Fitting a nanobody to a mite D-dopachrome decarboxylase

Just past the end of a helix in D-dopachrome decarboxylase from Dermanyssoidea, a loop carries a leucine. It offers a binder two things at once: a greasy side chain to lean against, and neighboring backbone groups that can form hydrogen bonds. Here we follow a nanobody at this site through single changes chosen by a script, comparing each mutant with the best design so far, the incumbent. All the structures and outcomes come from computation, and none has been measured in an experiment.

The target: MPLCVLRTNLRHSAFGEDFHRLFSKCVADALNKPHEKVTVVLENEANMSRGGSKESTVWLTIESVGVFSAEKNKQISQTLRAHLRNLILVPENRVVITLRDLPKDELV

The starting nanobody: QVQLVESGGGLVQAGGSLRLSCAASGFTFSNYTIAWYRQAPGKEREWVAAINWSEGRTKYADSVKGRFTISRDNAKNTVYLQMNSLKPEDTAVYYCYVYALKFYWGQGTQVTVSA

The predicted pose of the binder on its target:
């Protein structure tokens, strides 16, 4: 069950009505997980910066069971950065992604 | 049906201006970012500009900053690309597109800038 928290300084208005559905599908496909098992929390209008700049920025955290490795993580992050650029117009170099592998017994 | 129709291309002398239009139908614009790409013969596709339709936030490629302006008209479901101070290197076919789990492209409009 992928658990996603997307933190950003973008305003609510940067996200269309379909963002949750579209982004959840992007995550499900990237992780090869069922779409109905993906949870997304959107924390917009955060007071945040990257490299000392308050330009548009995303910090995406994903926790999931059995999908992460050094090789897969590169492909997953490249794919998700491209989707975020296309969906909400954030430059890929301002998207920070953290991926955390969960033990199966800790996802209840 | 998602449809994107570009118009406004043509032949112009260097230093001149053109305004491209991308008329869109068949989807709810407030959910998407709409963008322009261009492709010159024998070259790779180059991203040009994009607008988040919902809030109107814009981004530009460095090669066009200060010369090109992307904008929208909600009443007409149309995105514009105002191109000023045109250079011969701006010669290309210009495409608008939208992404909604797959890319939807227009047919393209030719812009030719003569020296």

Residues are numbered sequentially along each chain, without an antibody numbering scheme, which makes that leucine the target's L89. In the starting model, the nanobody's T33, A50, R57 and K59 gather around it. From the nanobody's CDR3 loop, Y99 lies against the target's N86 and L87, while L101 meets the target's K25.

Introduce F103S and what you get is a large predicted improvement in binding. This CDR3 phenylalanine has no consistent contact with the target, and the serine only grazes the target's H83, but contacts change elsewhere. The nanobody's W47 now rests on the target's R85 and hydrogen bonds to N86, and its W53 meets the target's F15. In exchange, the nanobody's T33 and A50 ease off L89, and its N52 loses a hydrogen bond to the target's A14 backbone. Removing the bulky ring may let the nanobody settle differently. This mutant becomes the incumbent.

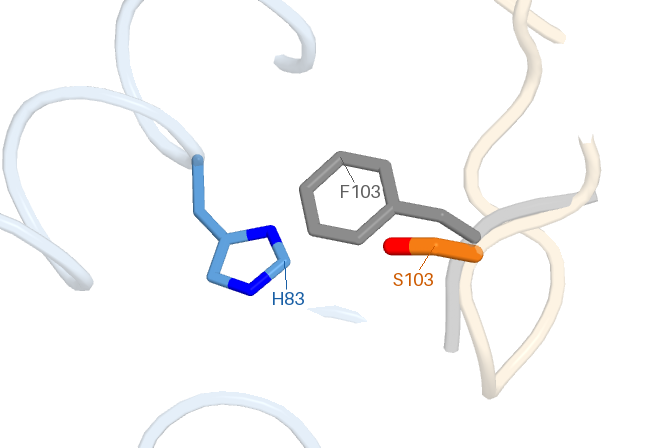
F103S near the target's H83, with the old binder laid onto the new pose, the old side chain in gray, the new one in orange and the target in blue. Dashes in these pictures mark polar contacts in a single prediction; a bond that most other predictions lack is treated as absent in the text.

All told, the A50W mutant is expected to bind much more weakly. The alanine, in CDR2, just brushes the target's L89, and with tryptophan the nanobody has no reliable placement on the target. There is probably too little room for a double ring, though no trustworthy contacts are left to confirm it. Alanine stays.

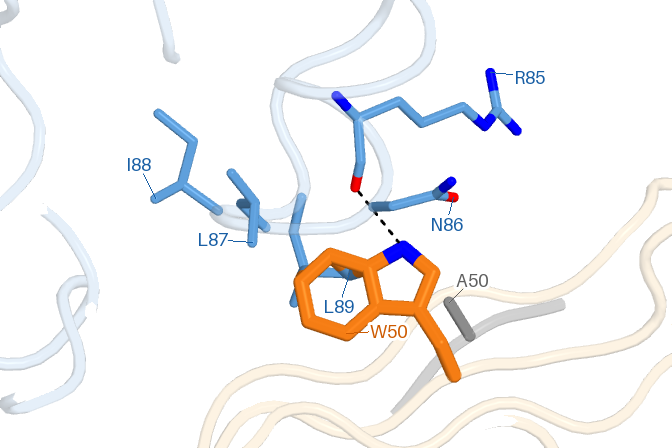
A50W beside the target's R85 through L89.

In our computational screen, Y99S is predicted to weaken binding sharply. In the incumbent, this CDR3 tyrosine nestles against the target's helical residues L22, C26 and H83. Serine only skims L22, H83 and L87. The nanobody's T33 and W47 also lose their hydrogen bonds to the target's N86, and its L101 comes off L22. The ring seems both to fill this patch and to steady its neighbors, and the change is dropped.

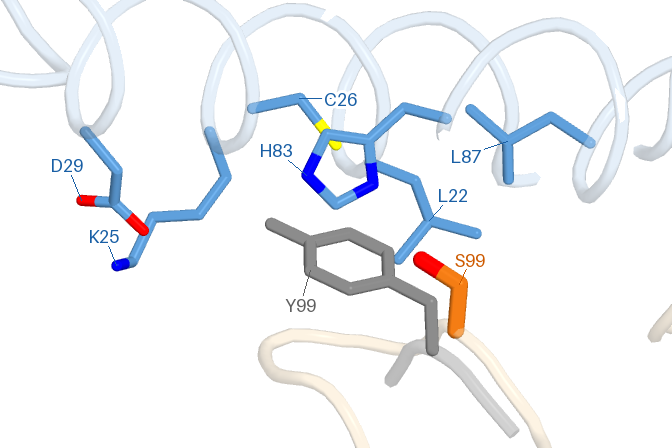
Y99S among the target's L22, C26, H83 and L87.

Introduce Y97K and predicted binding falls steeply. The tyrosine, at the base of CDR3, lies against the target's N86, whereas the lysine mutant cannot be placed with confidence. A flexible, charged chain is plausibly a poor substitute for a flat ring supporting that asparagine. The incumbent stands.

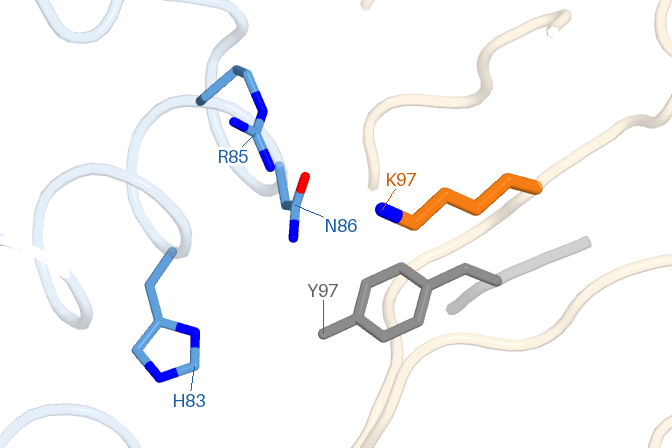
Y97K near the target's H83, R85 and N86.

On balance, the A100H mutant is modelled as binding about as well as the incumbent. This CDR3 alanine has only glancing contact with the target's L22, and histidine adds an equally faint touch on R21. The position appears to have room for a larger residue but little for it to grip, so the change is not kept.

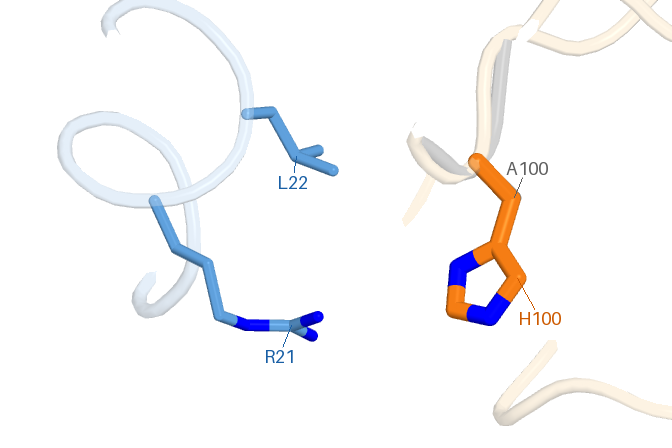
A100H next to the target's R21 and L22.

Our screen predicts that Y99F strengthens binding. Phenylalanine keeps the tyrosine's contacts with the target's L22, C26 and H83 and adds K25, which also gains a hydrogen bond to the backbone of the nanobody's L101. Only a hydroxyl has been removed. Read alongside the serine mutant, this suggests that the patch favors a large ring with a nonpolar tip. Y99F joins F103S in the incumbent.

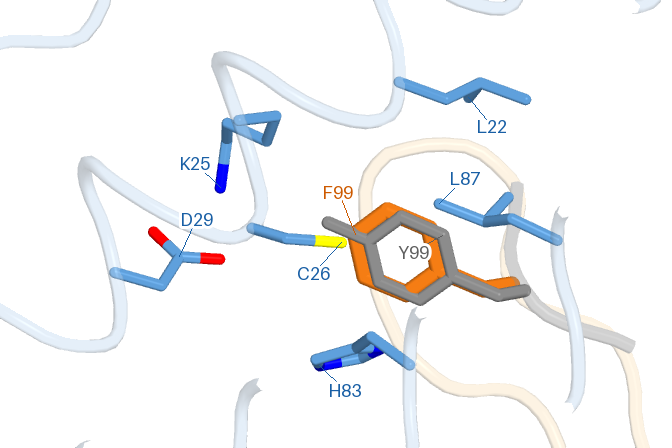
Y99F among the target's L22, K25, C26 and H83.

Make the change S103L and the result is a large decline in predicted binding. Serine's light touch on the target's H83 disappears, and leucine finds no lasting partner. The nanobody's T33 and E55 gain contact with the target's L89 and A14, respectively, but its Y37 and W47 lose hydrogen bonds to the target's N86, as does its Y32 to R21. Leucine thus echoes the original phenylalanine, hinting that greasy bulk here draws the framework away from N86. Serine stays.

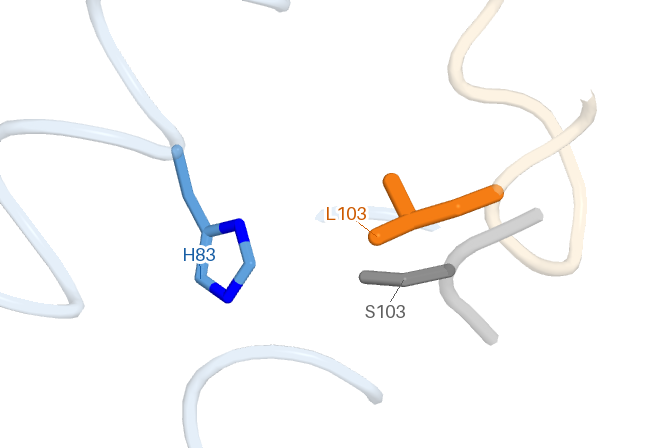
S103L near the target's H83.

Overall, the T33I mutant is predicted to bind more weakly. This CDR1 threonine rests on the target's N86 and hydrogen bonds to its backbone. Isoleucine gives up that bond and spreads across N86, L87 and L89, while the nanobody's Y32 loses its bond to the target's R21. The wider contact does not pay off, perhaps because isoleucine is a little too large for the space. The change is set aside.

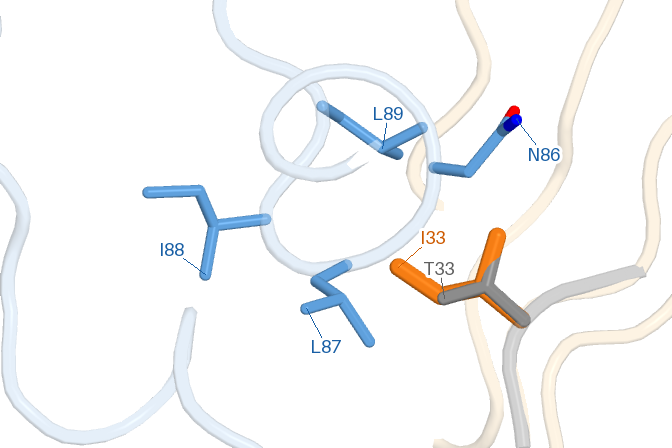
T33I beside the target's N86, L87 and L89.

In the computed comparison, Y32F leaves binding essentially unchanged. The CDR1 tyrosine lies on the target's L22 and hydrogen bonds to R21, and phenylalanine keeps only the L22 contact. The hydrogen bond seems to be worth little, as is common where water can satisfy both partners. The incumbent keeps its tyrosine.

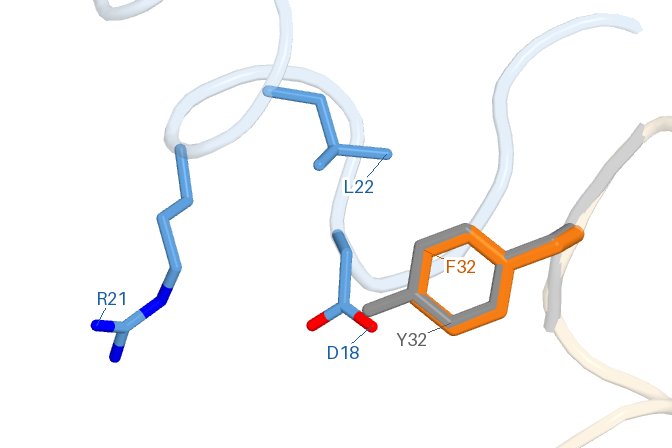
Y32F with the target's D18, R21 and L22.

Introduce R57F and what you get is a drop in predicted binding. This CDR2 arginine lies along the target's L89 and hydrogen bonds to the backbone of I88. Phenylalanine holds on to L89 and reaches the target's A14, but it has no hydrogen bond donor, and the extra nonpolar contact apparently fails to compensate. Arginine stays.

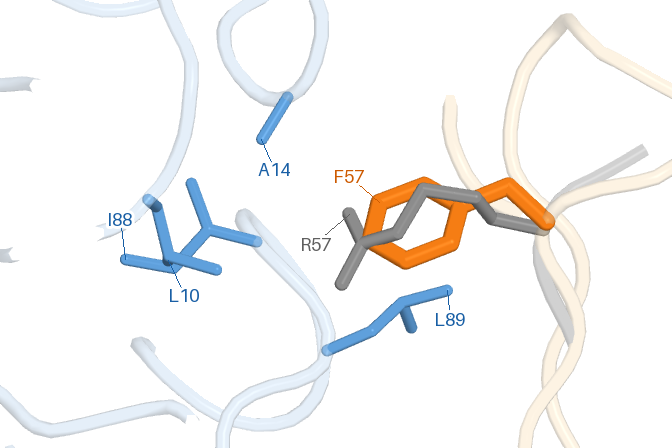
R57F near the target's A14, I88 and L89.

All told, the K59T mutant is computed to bind far more weakly. Both lysine and threonine at this CDR2 position sit against the target's L89, so the contacts do not explain the loss. Lysine's length or charge may matter, and it is retained.

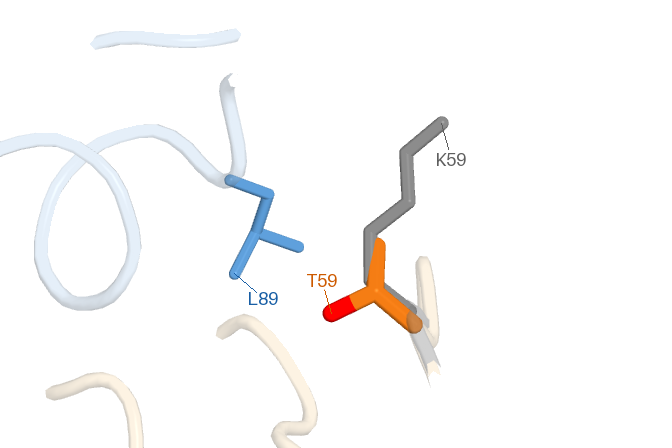
K59T beside the target's L89.

In our screen, T33E is predicted to weaken binding greatly. Where the nanobody's threonine fits against the target's N86 and bonds to its backbone, glutamate leaves no dependable model of the complex. A likely reason is that it pushes a longer, negatively charged side chain toward backbone carbonyls and leucines, which offer nothing to balance the charge. The incumbent is unchanged.

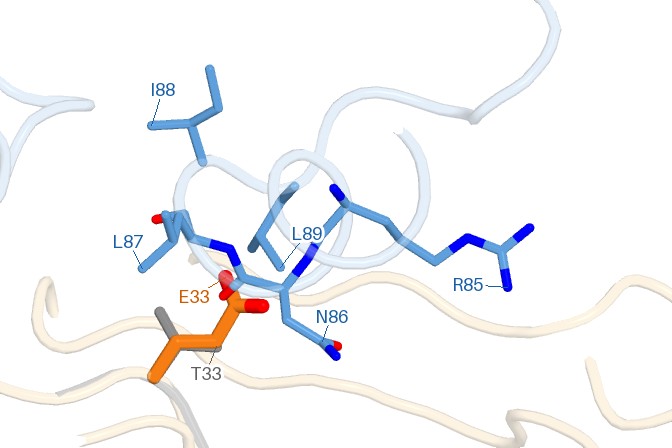
T33E near the target's R85 through L89, with the mutant laid onto the earlier design's pose.

Put in R57S and predicted binding declines. The nanobody loses arginine's hydrogen bond to the target's I88 backbone, and the short serine scarcely reaches L89. Serine can donate a hydrogen bond, but presumably not across this distance. The change is discarded.

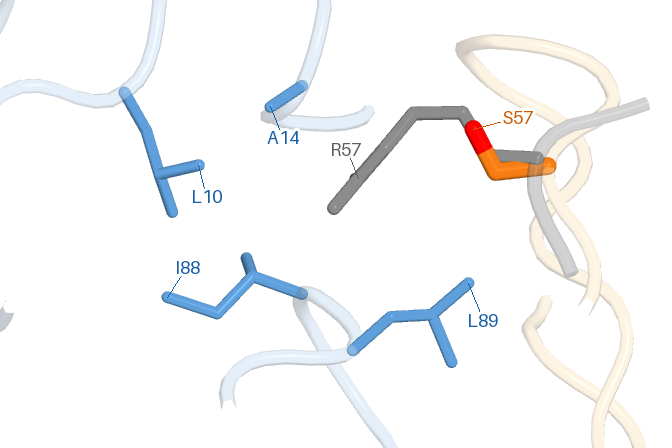
R57S with the target's A14, I88 and L89.

Taken as a whole, the R57W mutant is expected to bind much more weakly. Tryptophan lies against the target's A14 and gives up both of arginine's interactions, with I88 and L89. Losing the leucine altogether may be why it fares worse than phenylalanine or serine. It is not carried forward.

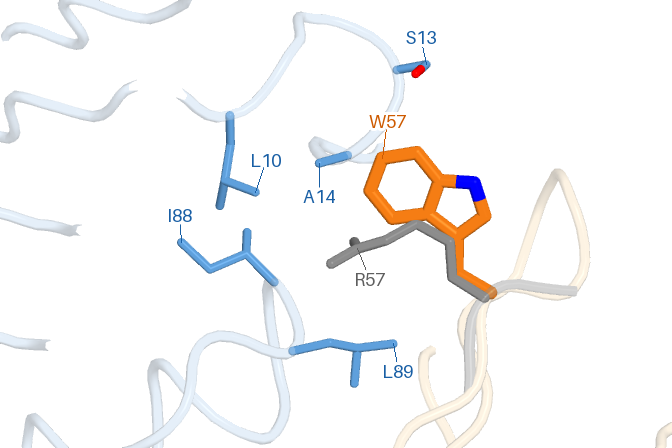
R57W among the target's S13, A14, I88 and L89.

Our calculations predict that R57Y weakens binding. Tyrosine maintains contact with the target's L89, but its hydroxyl does not recover the bond to I88, and the nanobody's N52 slips off L89. The missing backbone bond is common to all these replacements, which points to the value of arginine's long reach and hydrogen-bonding tip. Arginine again stays.

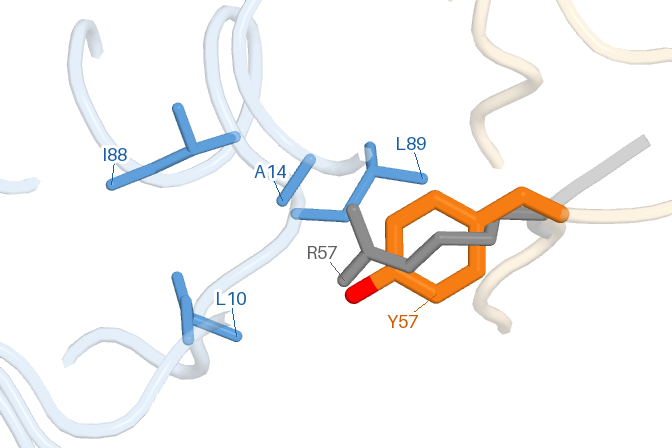
R57Y next to the target's A14, I88 and L89.

Introduce L101W and you get a large loss in modelled binding. The CDR3 leucine fits against the target's R21, L22 and K25, with its backbone hydrogen bonded to K25. Tryptophan keeps only R21. The nanobody gains a hydrogen bond from Y32 to the target's D18 and a salt bridge from E55 to the target's R11, but these seem a poor trade for a snug fit on the helix. Leucine remains.

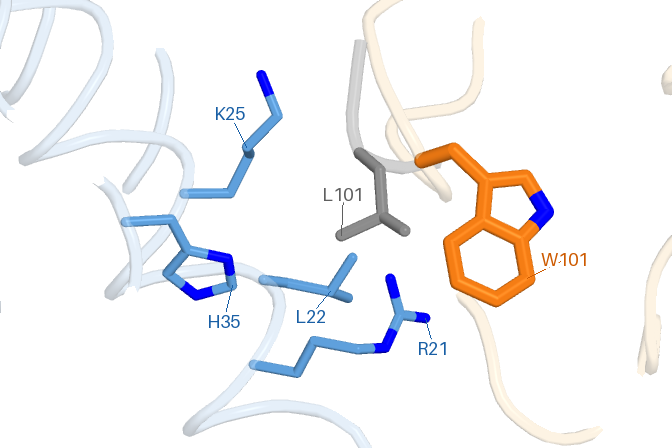
L101W near the target's R21, L22 and K25.

All told, the T33V mutant is predicted to bind more strongly. Valine is nearly threonine's shape, with a methyl in place of the hydroxyl. It forfeits the bond to the target's N86 backbone but stays against that residue and adds L87. The nanobody's Y32 loses its bond to the target's R21. Isoleucine gives up the same bonds and fares worse, so size is the likely difference: this spot seems to suit a compact nonpolar group. T33V enters the incumbent.

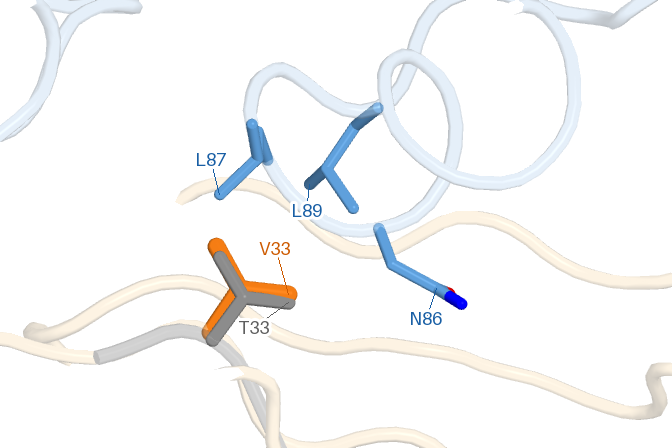
T33V beside the target's N86, L87 and L89.

In our screen, I51W is predicted to weaken binding severely. Neither residue at this CDR2 position does more than brush the target's L89, yet the nanobody shifts. Its V33 gains contact with the target's I88 and L89, and its A50 with L89. Meanwhile, its W47 loses the hydrogen bond to the target's N86, and its W53 leaves the target's A14 and F15. This isoleucine usually points into a nanobody's core, so tryptophan may distort the loop from within. The change is rejected.

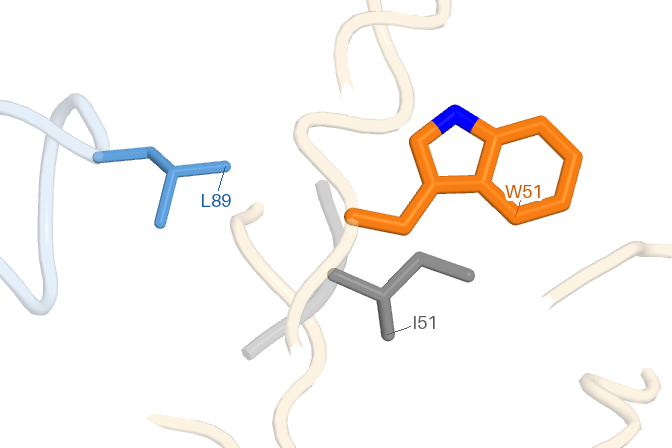
I51W near the target's L89.

Introduce N52H and there is no real shift in predicted binding. The CDR2 asparagine hardly touches the target's L89, while histidine sits against both L89 and A14 and hydrogen bonds to the A14 backbone. The contacts alone do not explain why this brings no gain. The incumbent holds.

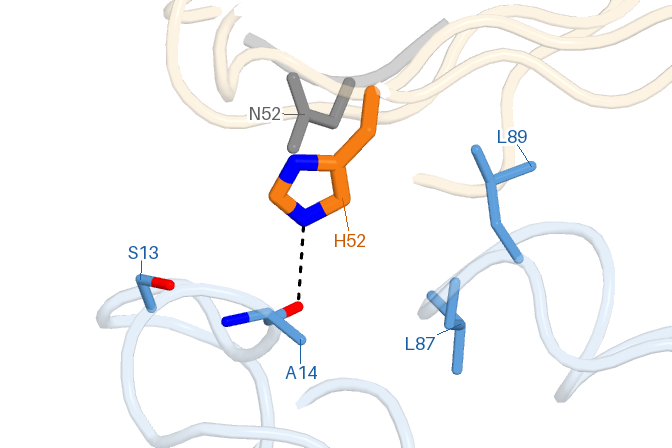
N52H among the target's S13, A14, L87 and L89.

The best design overall carries T33V, Y99F and F103S. Its interface is modelled with confidence, and it is predicted to bind far better than the starting nanobody.

Its sequence: QVQLVESGGGLVQAGGSLRLSCAASGFTFSNYVIAWYRQAPGKEREWVAAINWSEGRTKYADSVKGRFTISRDNAKNTVYLQMNSLKPEDTAVYYCYVFALKSYWGQGTQVTVSA

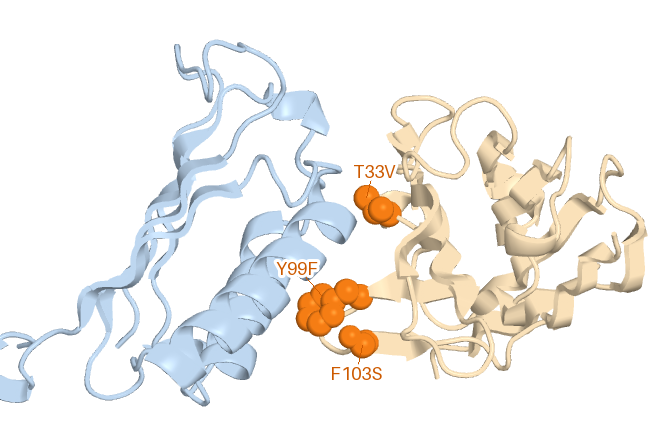
The whole final complex, with the target in pale blue, the nanobody in pale orange and the side chains changed by T33V, Y99F and F103S as orange spheres.

So what does this target want from a binder? On its helical patch of L22, K25, C26 and H83, the predictions favor well-fitted nonpolar side chains: phenylalanine at nanobody position 99 and leucine at 101. Around the target's N86, they favor the ring of the nanobody's Y97, hydrogen bonds from its framework residues Y37 and W47, and a compact valine at 33 that also meets the target's L87. At the target's L89, they favor the nanobody's long, basic K59 and R57, with the arginine bonding to the backbone of I88 and L89.

Within the nanobody, the predictions also prefer a small serine at 103 to a bulky hydrophobic residue, even though it hardly meets the target. They count against tryptophan at 50, 51, 57 or 101, extra length or negative charge at 33, and giving up the rings at 97 and 99. Phenylalanine at 32 and histidine at 52 or 100 are tolerated without benefit. Added contacts alone are a poor guide here, and the favored side chains are those that fit their own space while leaving the nanobody seated against the target's L22, N86 and L89.